# Reading a minibinder's interface with a cupin protein

A phenylalanine ring on a helix is the landmark of this site on a cupin domain-containing protein from Ignavibacteria. The binder set against it has 64 residues in four helices. All structures and binding effects here are computed, and however reasonable they look, none has been measured.

Target sequence: MVKRFYKTLSVNNFRKTSMATNSRHLALEIIGRLAKNEKIESFAAELQNNLQESSEQFLWKTLNKHLDKRDLENEFRSAWMFVLRKNTPSEAHYHPNSTQYTAIIKGDGTCEIGGEKITLQKFDPSMITTLYVIDQGVSHEFFPGDEDLVVLSLHTVAPEELIEINCSLDKKRNYQ

Starting binder: MSRDERFLKAEFAEVSPAMGELYEVLKARGMSLDQRYNFPFEVMERGEGATDDDVDALVDKYAA

The two are predicted to dock like this:
């Protein structure tokens, strides 16, 4: 039987402190509610259809209108759906001004985050490892598999403020 | 160490030194990162009457 290193642990303190100190847990809850929104499938289908008529590597939609009021009481300032074209690397890039919390709701593939190669898993709100955190300034690239990759993301800046810098081309993108 | 493990270890340590020590116990028992993450919530689900023996039993449930 394990010795009680944690005898000062109280159920109330544990729950309260965990909630207070971990943006990742809060992001998991917010994305969990977004993924259950009845319109998510239609948003994904619309973006996938538009992507087929586009030469872009990906298309996106802001989801701020679908956040609960309380979701903006923390550091999160925007929510997004991205649809990334199958079999098309997203090109390495970073966000100098935002931390990104990302979940996969459809498709498969891999990504590289800060040099770490990750096999993407479909979002499961009971599994923290299916929520990917990308810190400010950290390079990342997605490699969608044989299906378009549908992604829900939270950012810590407003939609009009999000900056993307392409690592190879030193090209800046604004999501106006 | 993976990015997920670095974050999770920090989460436990930020709660308290005792929780940091718990993290190492859960890791030594071979629990996955998701099991380690969910363990405190499983303790909380046992309700207000959760005891040290209940926590020890949960740890032993995952024991190698």

That ring, target Phe14, initially meets binder Met19 and Pro40. The binder's second helix lies against target Phe5, Tyr6 and Leu9, while its first and third helices reach a more polar area around target Arg24 and His25. Each trial changes the best design so far, called the template.

## Trial 1: F7Q

With F7Q, the modelled interface improves. Phe7, in the binder's first helix, rests against target Arg24 and Val133, whereas glutamine hydrogen-bonds to Arg24 and the Val133 backbone. An amide probably suits these polar partners better than a ring does, even though binder Asp4 loses its salt bridge to Arg24. Gln7 joins the template.

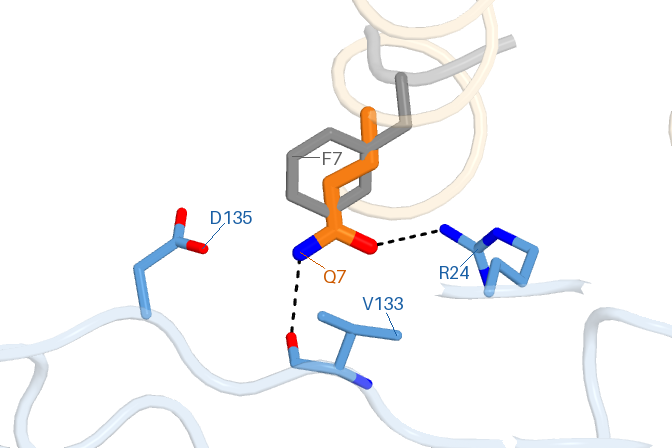
F7Q, with the old side chain in gray, the new one in orange, and target Arg24, Val133 and Asp135 in blue. The close-ups each come from a single predicted structure, whose polar contacts are dashed; the text follows the consensus of the predictions, so the two can differ.

## Trial 2: E11A

E11A is predicted to bind more tightly and is carried forward. Binder Glu11 forms a salt bridge with target Arg24, while alanine only grazes target Thr17 and Ala20. The binder shifts: its Gln7 gives up both new hydrogen bonds, its Asp4 recovers the bridge to Arg24, and its Phe12 and Val15 meet target Thr17 and Asn13, respectively. A small side chain seems to let the first helix settle better.

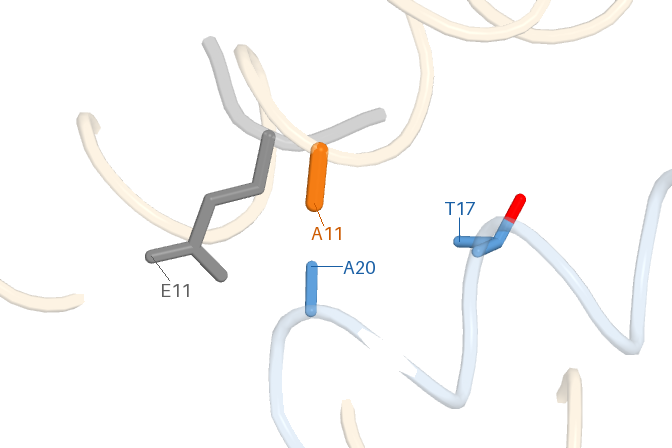
E11A beside target Thr17 and Ala20, with the old binder laid onto the new pose.

## Trial 3: F39K

F39K scores far below the template. Phe39, in the binder's third helix, lies against target Phe14, but lysine finds no lasting partner, and binder Leu22 also loses touch with target Tyr6 and Leu9. Replacing an aromatic ring with a charge probably disrupts a shared hydrophobic cluster.

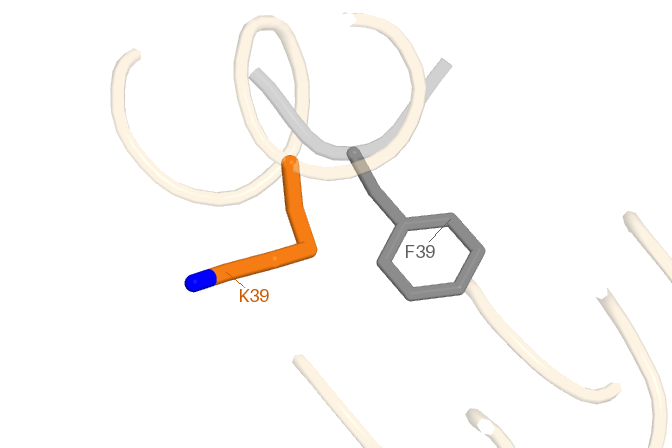
F39K, with the old binder laid onto the new pose and no target residue close enough to draw.

## Trial 4: F41R/E45K

The modelled interface improves with F41R/E45K, and both third-helix changes enter the template. Binder Phe41 touches target Ser18 and His25; arginine keeps the His25 contact and adds a hydrogen bond to it. Binder position 45 has no steady contact before or after. The hydrogen bond is an attractive explanation, but the pair also makes the binder more positive, and neither change is tested alone.

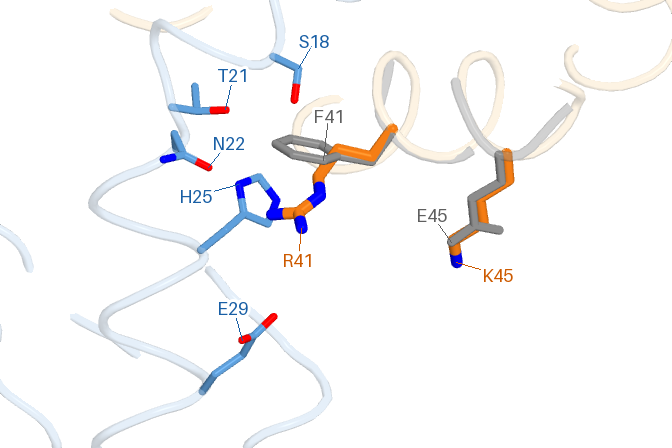
F41R/E45K with target Ser18, Thr21, Asn22, His25 and Glu29.

## Trial 5: A11E

The reversal A11E is predicted to bind much more weakly. Glutamate regains its salt bridge to target Arg24 and hydrogen-bonds to target Asn22. However, the pose shifts, breaking the links from binder Arg3 and Gln7 to target Asp135, and from binder Asp4 to Arg24. Good local bonds apparently fail to repay the cost of accommodating the longer, charged side chain.

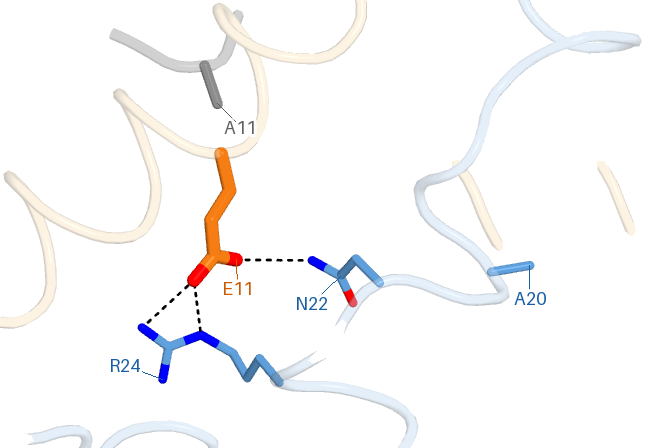
A11E with target Ala20, Asn22 and Arg24.

## Trial 6: R3M

R3M scores about level with the template, so Arg3 stays. Methionine keeps the backbone hydrogen bond to target Glu116 but loses arginine's packing against that residue and its salt bridge to target Asp135. Binder Arg41 meanwhile gains a hydrogen bond to target Ser18. Either the bridge contributes little or that gain offsets it.

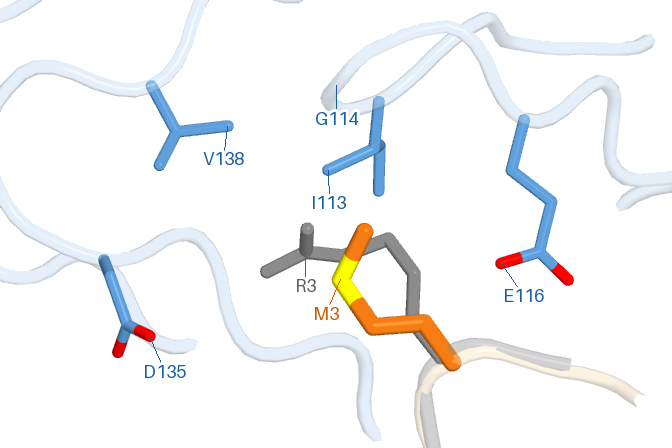
R3M among target Ile113, Gly114, Glu116, Asp135 and Val138.

## Trial 7: R3M/A11E

With R3M/A11E, the modelled interface deteriorates sharply. In a shifted pose, binder Met3 lies against target Ile128, binder Glu11 reaches target Met19 and Asn22, and binder Asp4 loses its bridge to target Arg24. The two single changes point to Glu11 as the likely cause.

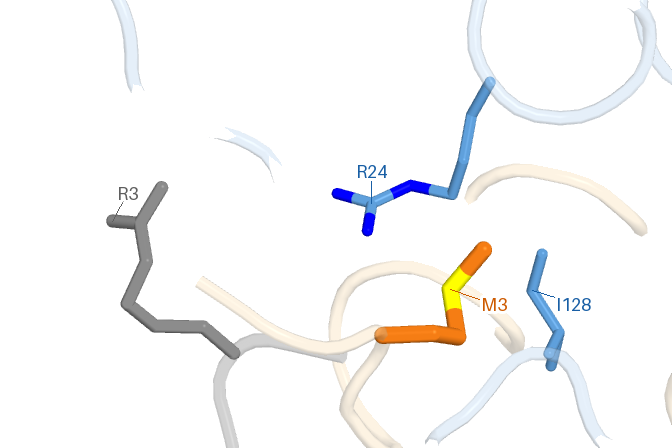
R3M near target Arg24 and Ile128, with the old binder laid onto the new pose.

## Trial 8: A11E/L22I

A11E/L22I scores far below the template. In the binder's second helix, Ile22 touches target Tyr6 and Phe14 just as leucine does. Binder Glu11 sits against target Ala20, and binder Gln7 loses its bond to target Asp135. Glutamate is again the suspect, here without an evident shift in pose, though a cost from isoleucine cannot be excluded.

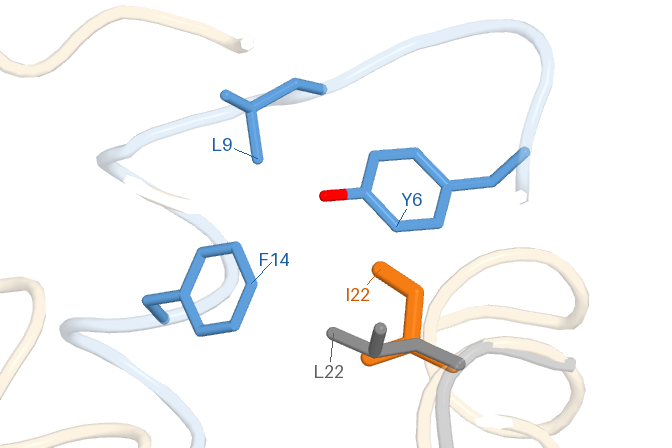
L22I with target Tyr6, Leu9 and Phe14.

## Trial 9: Q7R

Q7R leaves predicted binding essentially unchanged and is not kept. Arginine replaces glutamine's hydrogen bond to target Asp135 with a salt bridge and touches target Val133, but it also brings a positive charge close to target Arg24. Attraction and repulsion may roughly cancel.

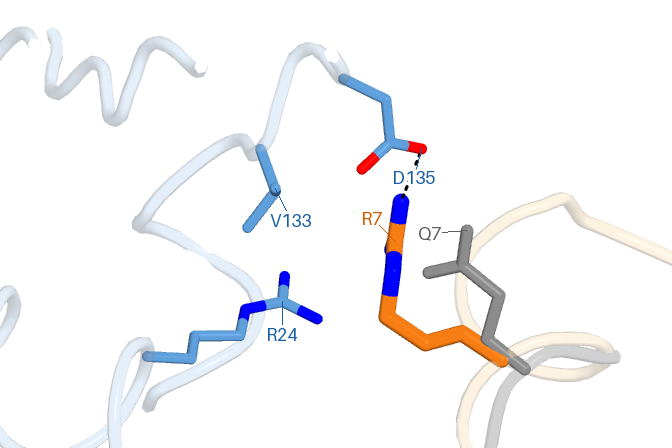
Q7R with target Arg24, Val133 and Asp135.

## Trial 10: V15H

V15H is predicted to bind more weakly. Val15, in the binder's first helix, nestles against target Asn13, Lys16 and Thr17, and histidine holds none of these contacts steadily. Although those neighbours are polar, their carbon atoms seem to offer a surface better matched to compact valine than to an imidazole ring.

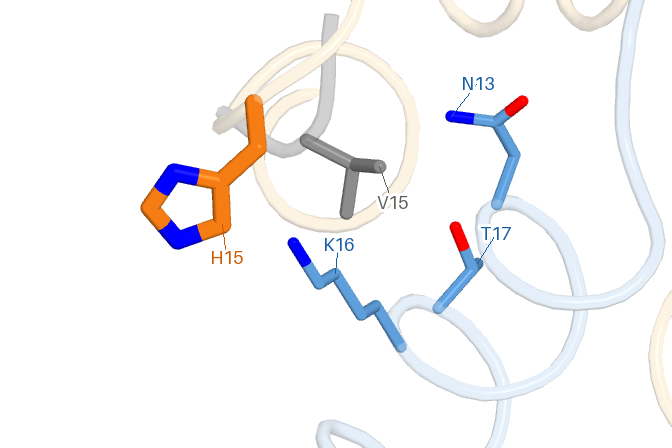
V15H beside target Asn13, Lys16 and Thr17.

## Trial 11: E21R

With E21R, the design scores about the same, and the template stands. Glu21, in the binder's second helix, only brushes target Phe5 and Tyr6, while arginine lies against Phe5. That a charge reversal and an added contact matter so little suggests a tolerant position at the rim.

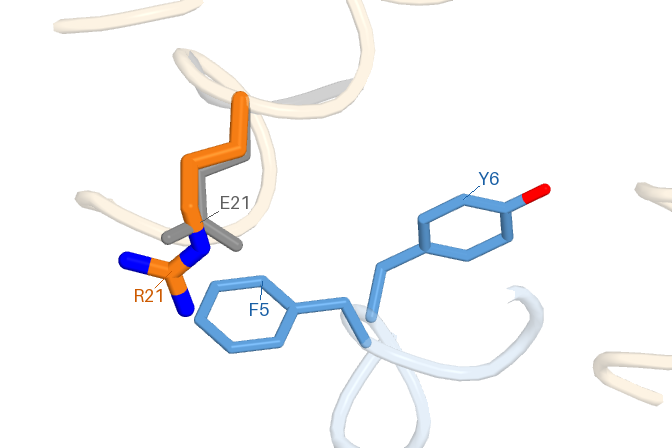
E21R beside target Phe5 and Tyr6.

## Trial 12: D4Q/A11E

The modelled interface deteriorates greatly with D4Q/A11E. Binder position 4 trades its salt bridge with target Arg24 for a hydrogen bond to the backbone of target Thr129, while binder Glu11 takes over Arg24. The pose shifts, and binder Phe12 and Val15 lose target Thr17 and Asn13, undoing contacts gained in trial 2. A11E alone is enough for a large loss, so the effect of D4Q remains unclear.

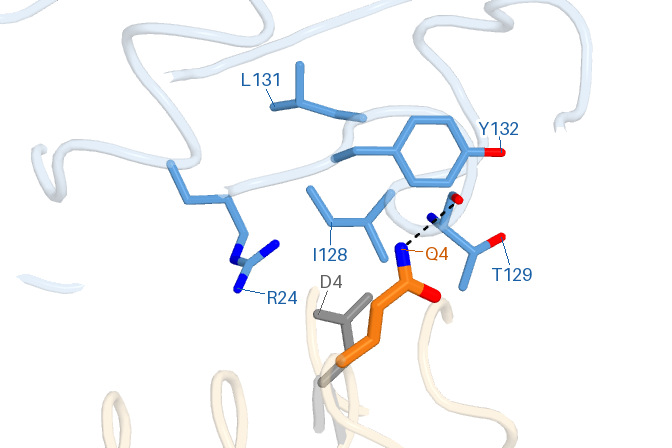
D4Q with target Arg24, Ile128, Thr129, Leu131 and Tyr132.

## Trial 13: P40F

P40F scores far below the template. Pro40, in the binder's third helix, fits against target Phe14, Thr17 and Ser18. With phenylalanine, the binder cannot be placed reliably, so there are no new contacts to interpret. The ring may be too large for the space, or proline may be needed to shape the local backbone.

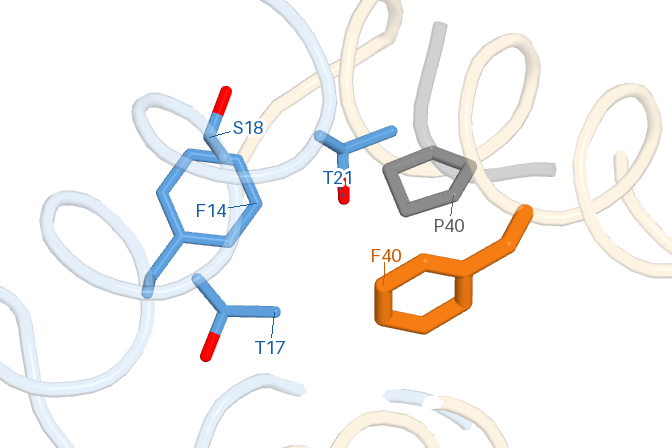
P40F with target Phe14, Thr17, Ser18 and Thr21.

## Trial 14: L8N/Y37W

L8N/Y37W is predicted to bind more weakly. Binder Leu8 makes glancing contact with target Thr21, and asparagine has no steady partner. At binder position 37, tryptophan still lies against target Thr21, Arg24 and Ile128 but lacks tyrosine's hydrogen bond to Arg24; binder Pro40 also loses target Phe14. Those losses could explain the result, but the two changes cannot be separated.

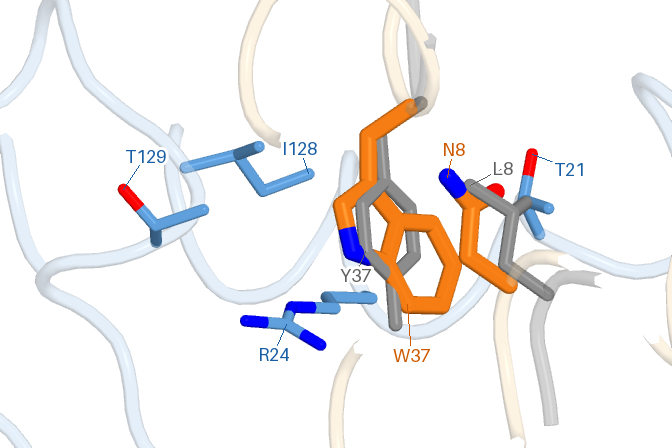
L8N/Y37W with target Thr21, Arg24, Ile128 and Thr129.

## Trial 15: D53E

D53E scores on a par with the template and is not adopted. Neither acid at this position in the binder's fourth helix makes lasting contact with the target. Neighbouring binder Asp52 gains hydrogen bonds to target Thr8 and the backbone of target Leu9, with no apparent net benefit.

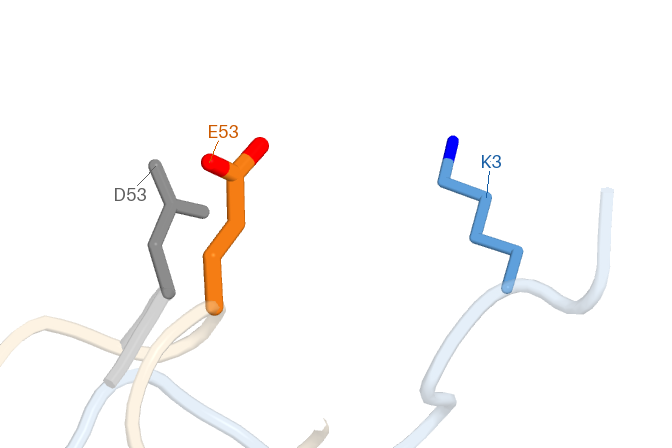
D53E near target Lys3.

## Trial 16: V43I

With V43I, the modelled interface deteriorates. Both side chains, on the binder's third helix, touch target Phe14, so the contacts do not explain the loss. Possibly the extra methylene crowds an already snug fit.

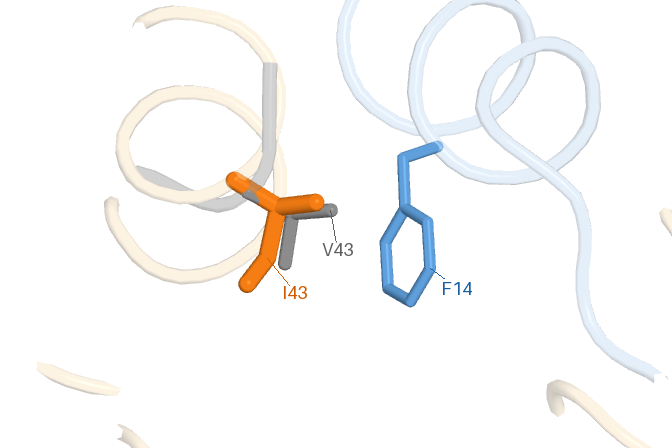
V43I beside target Phe14.

## Trial 17: M19Q

M19Q scores below the template. Met19, in the binder's second helix, lies across target Leu9, Asn13 and Phe14. Glutamine keeps the last two and hydrogen-bonds to target Thr17, but loses Leu9. The new bond probably does not compensate for placing an amide in hydrophobic surroundings.

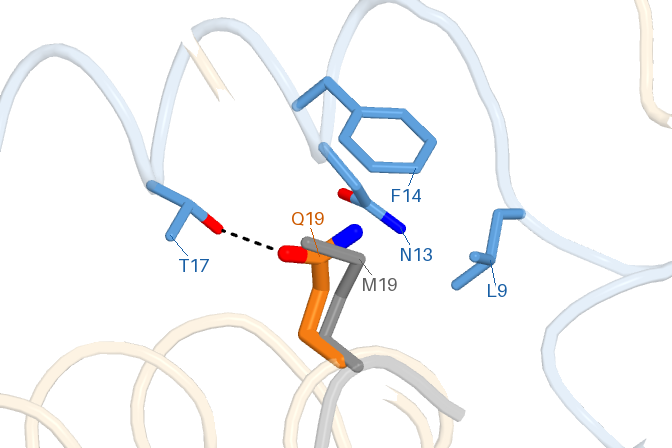
M19Q with target Leu9, Asn13, Phe14 and Thr17.

## The resulting design

The best design is the template from trial 4, carrying F7Q/E11A/F41R/E45K. It scores far above the starting binder, and its interface is predicted with confidence.

Final binder: MSRDERQLKAAFAEVSPAMGELYEVLKARGMSLDQRYNFPREVMKRGEGATDDDVDALVDKYAA

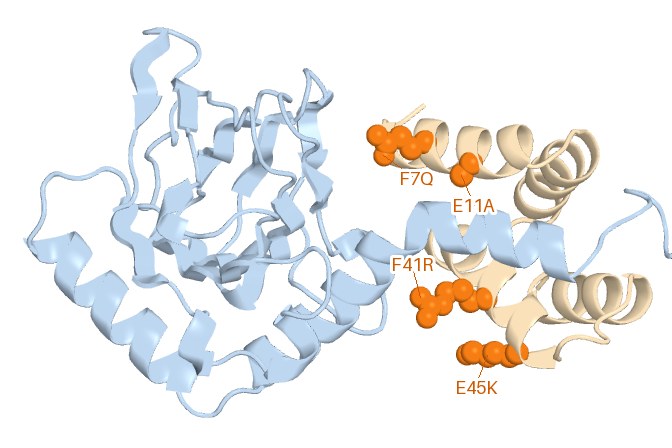
The whole final complex, with the target in pale blue, the binder in pale orange, and side chains that differ from the start as orange spheres.

## What this target wants from a binder

The predictions favor a close hydrophobic fit around target Phe14, supplied by binder Met19, Leu22, Phe39, Pro40, Val43, Met44 and Val55. Charge at binder position 39, an amide at 19, and extra bulk at 40 or 43 are all disfavored, most severely at 39 and 40.

Along the binder's first helix, they favor small nonpolar side chains facing target Thr17: alanine at 11 and valine at 15. Glutamate at 11 is the one to avoid, even when it makes a salt bridge.

The polar part of the site appears to prefer hydrogen-bonding partners. Binder Asp4 and Tyr37 engage target Arg24, binder Gln7 reaches target Asp135, and binder Arg41, favored together with Lys45, bonds to target His25. Binder positions 3, 21 and 53 tolerate the single changes tried, as position 7 tolerates arginine, but none of these brings a predicted gain in binding.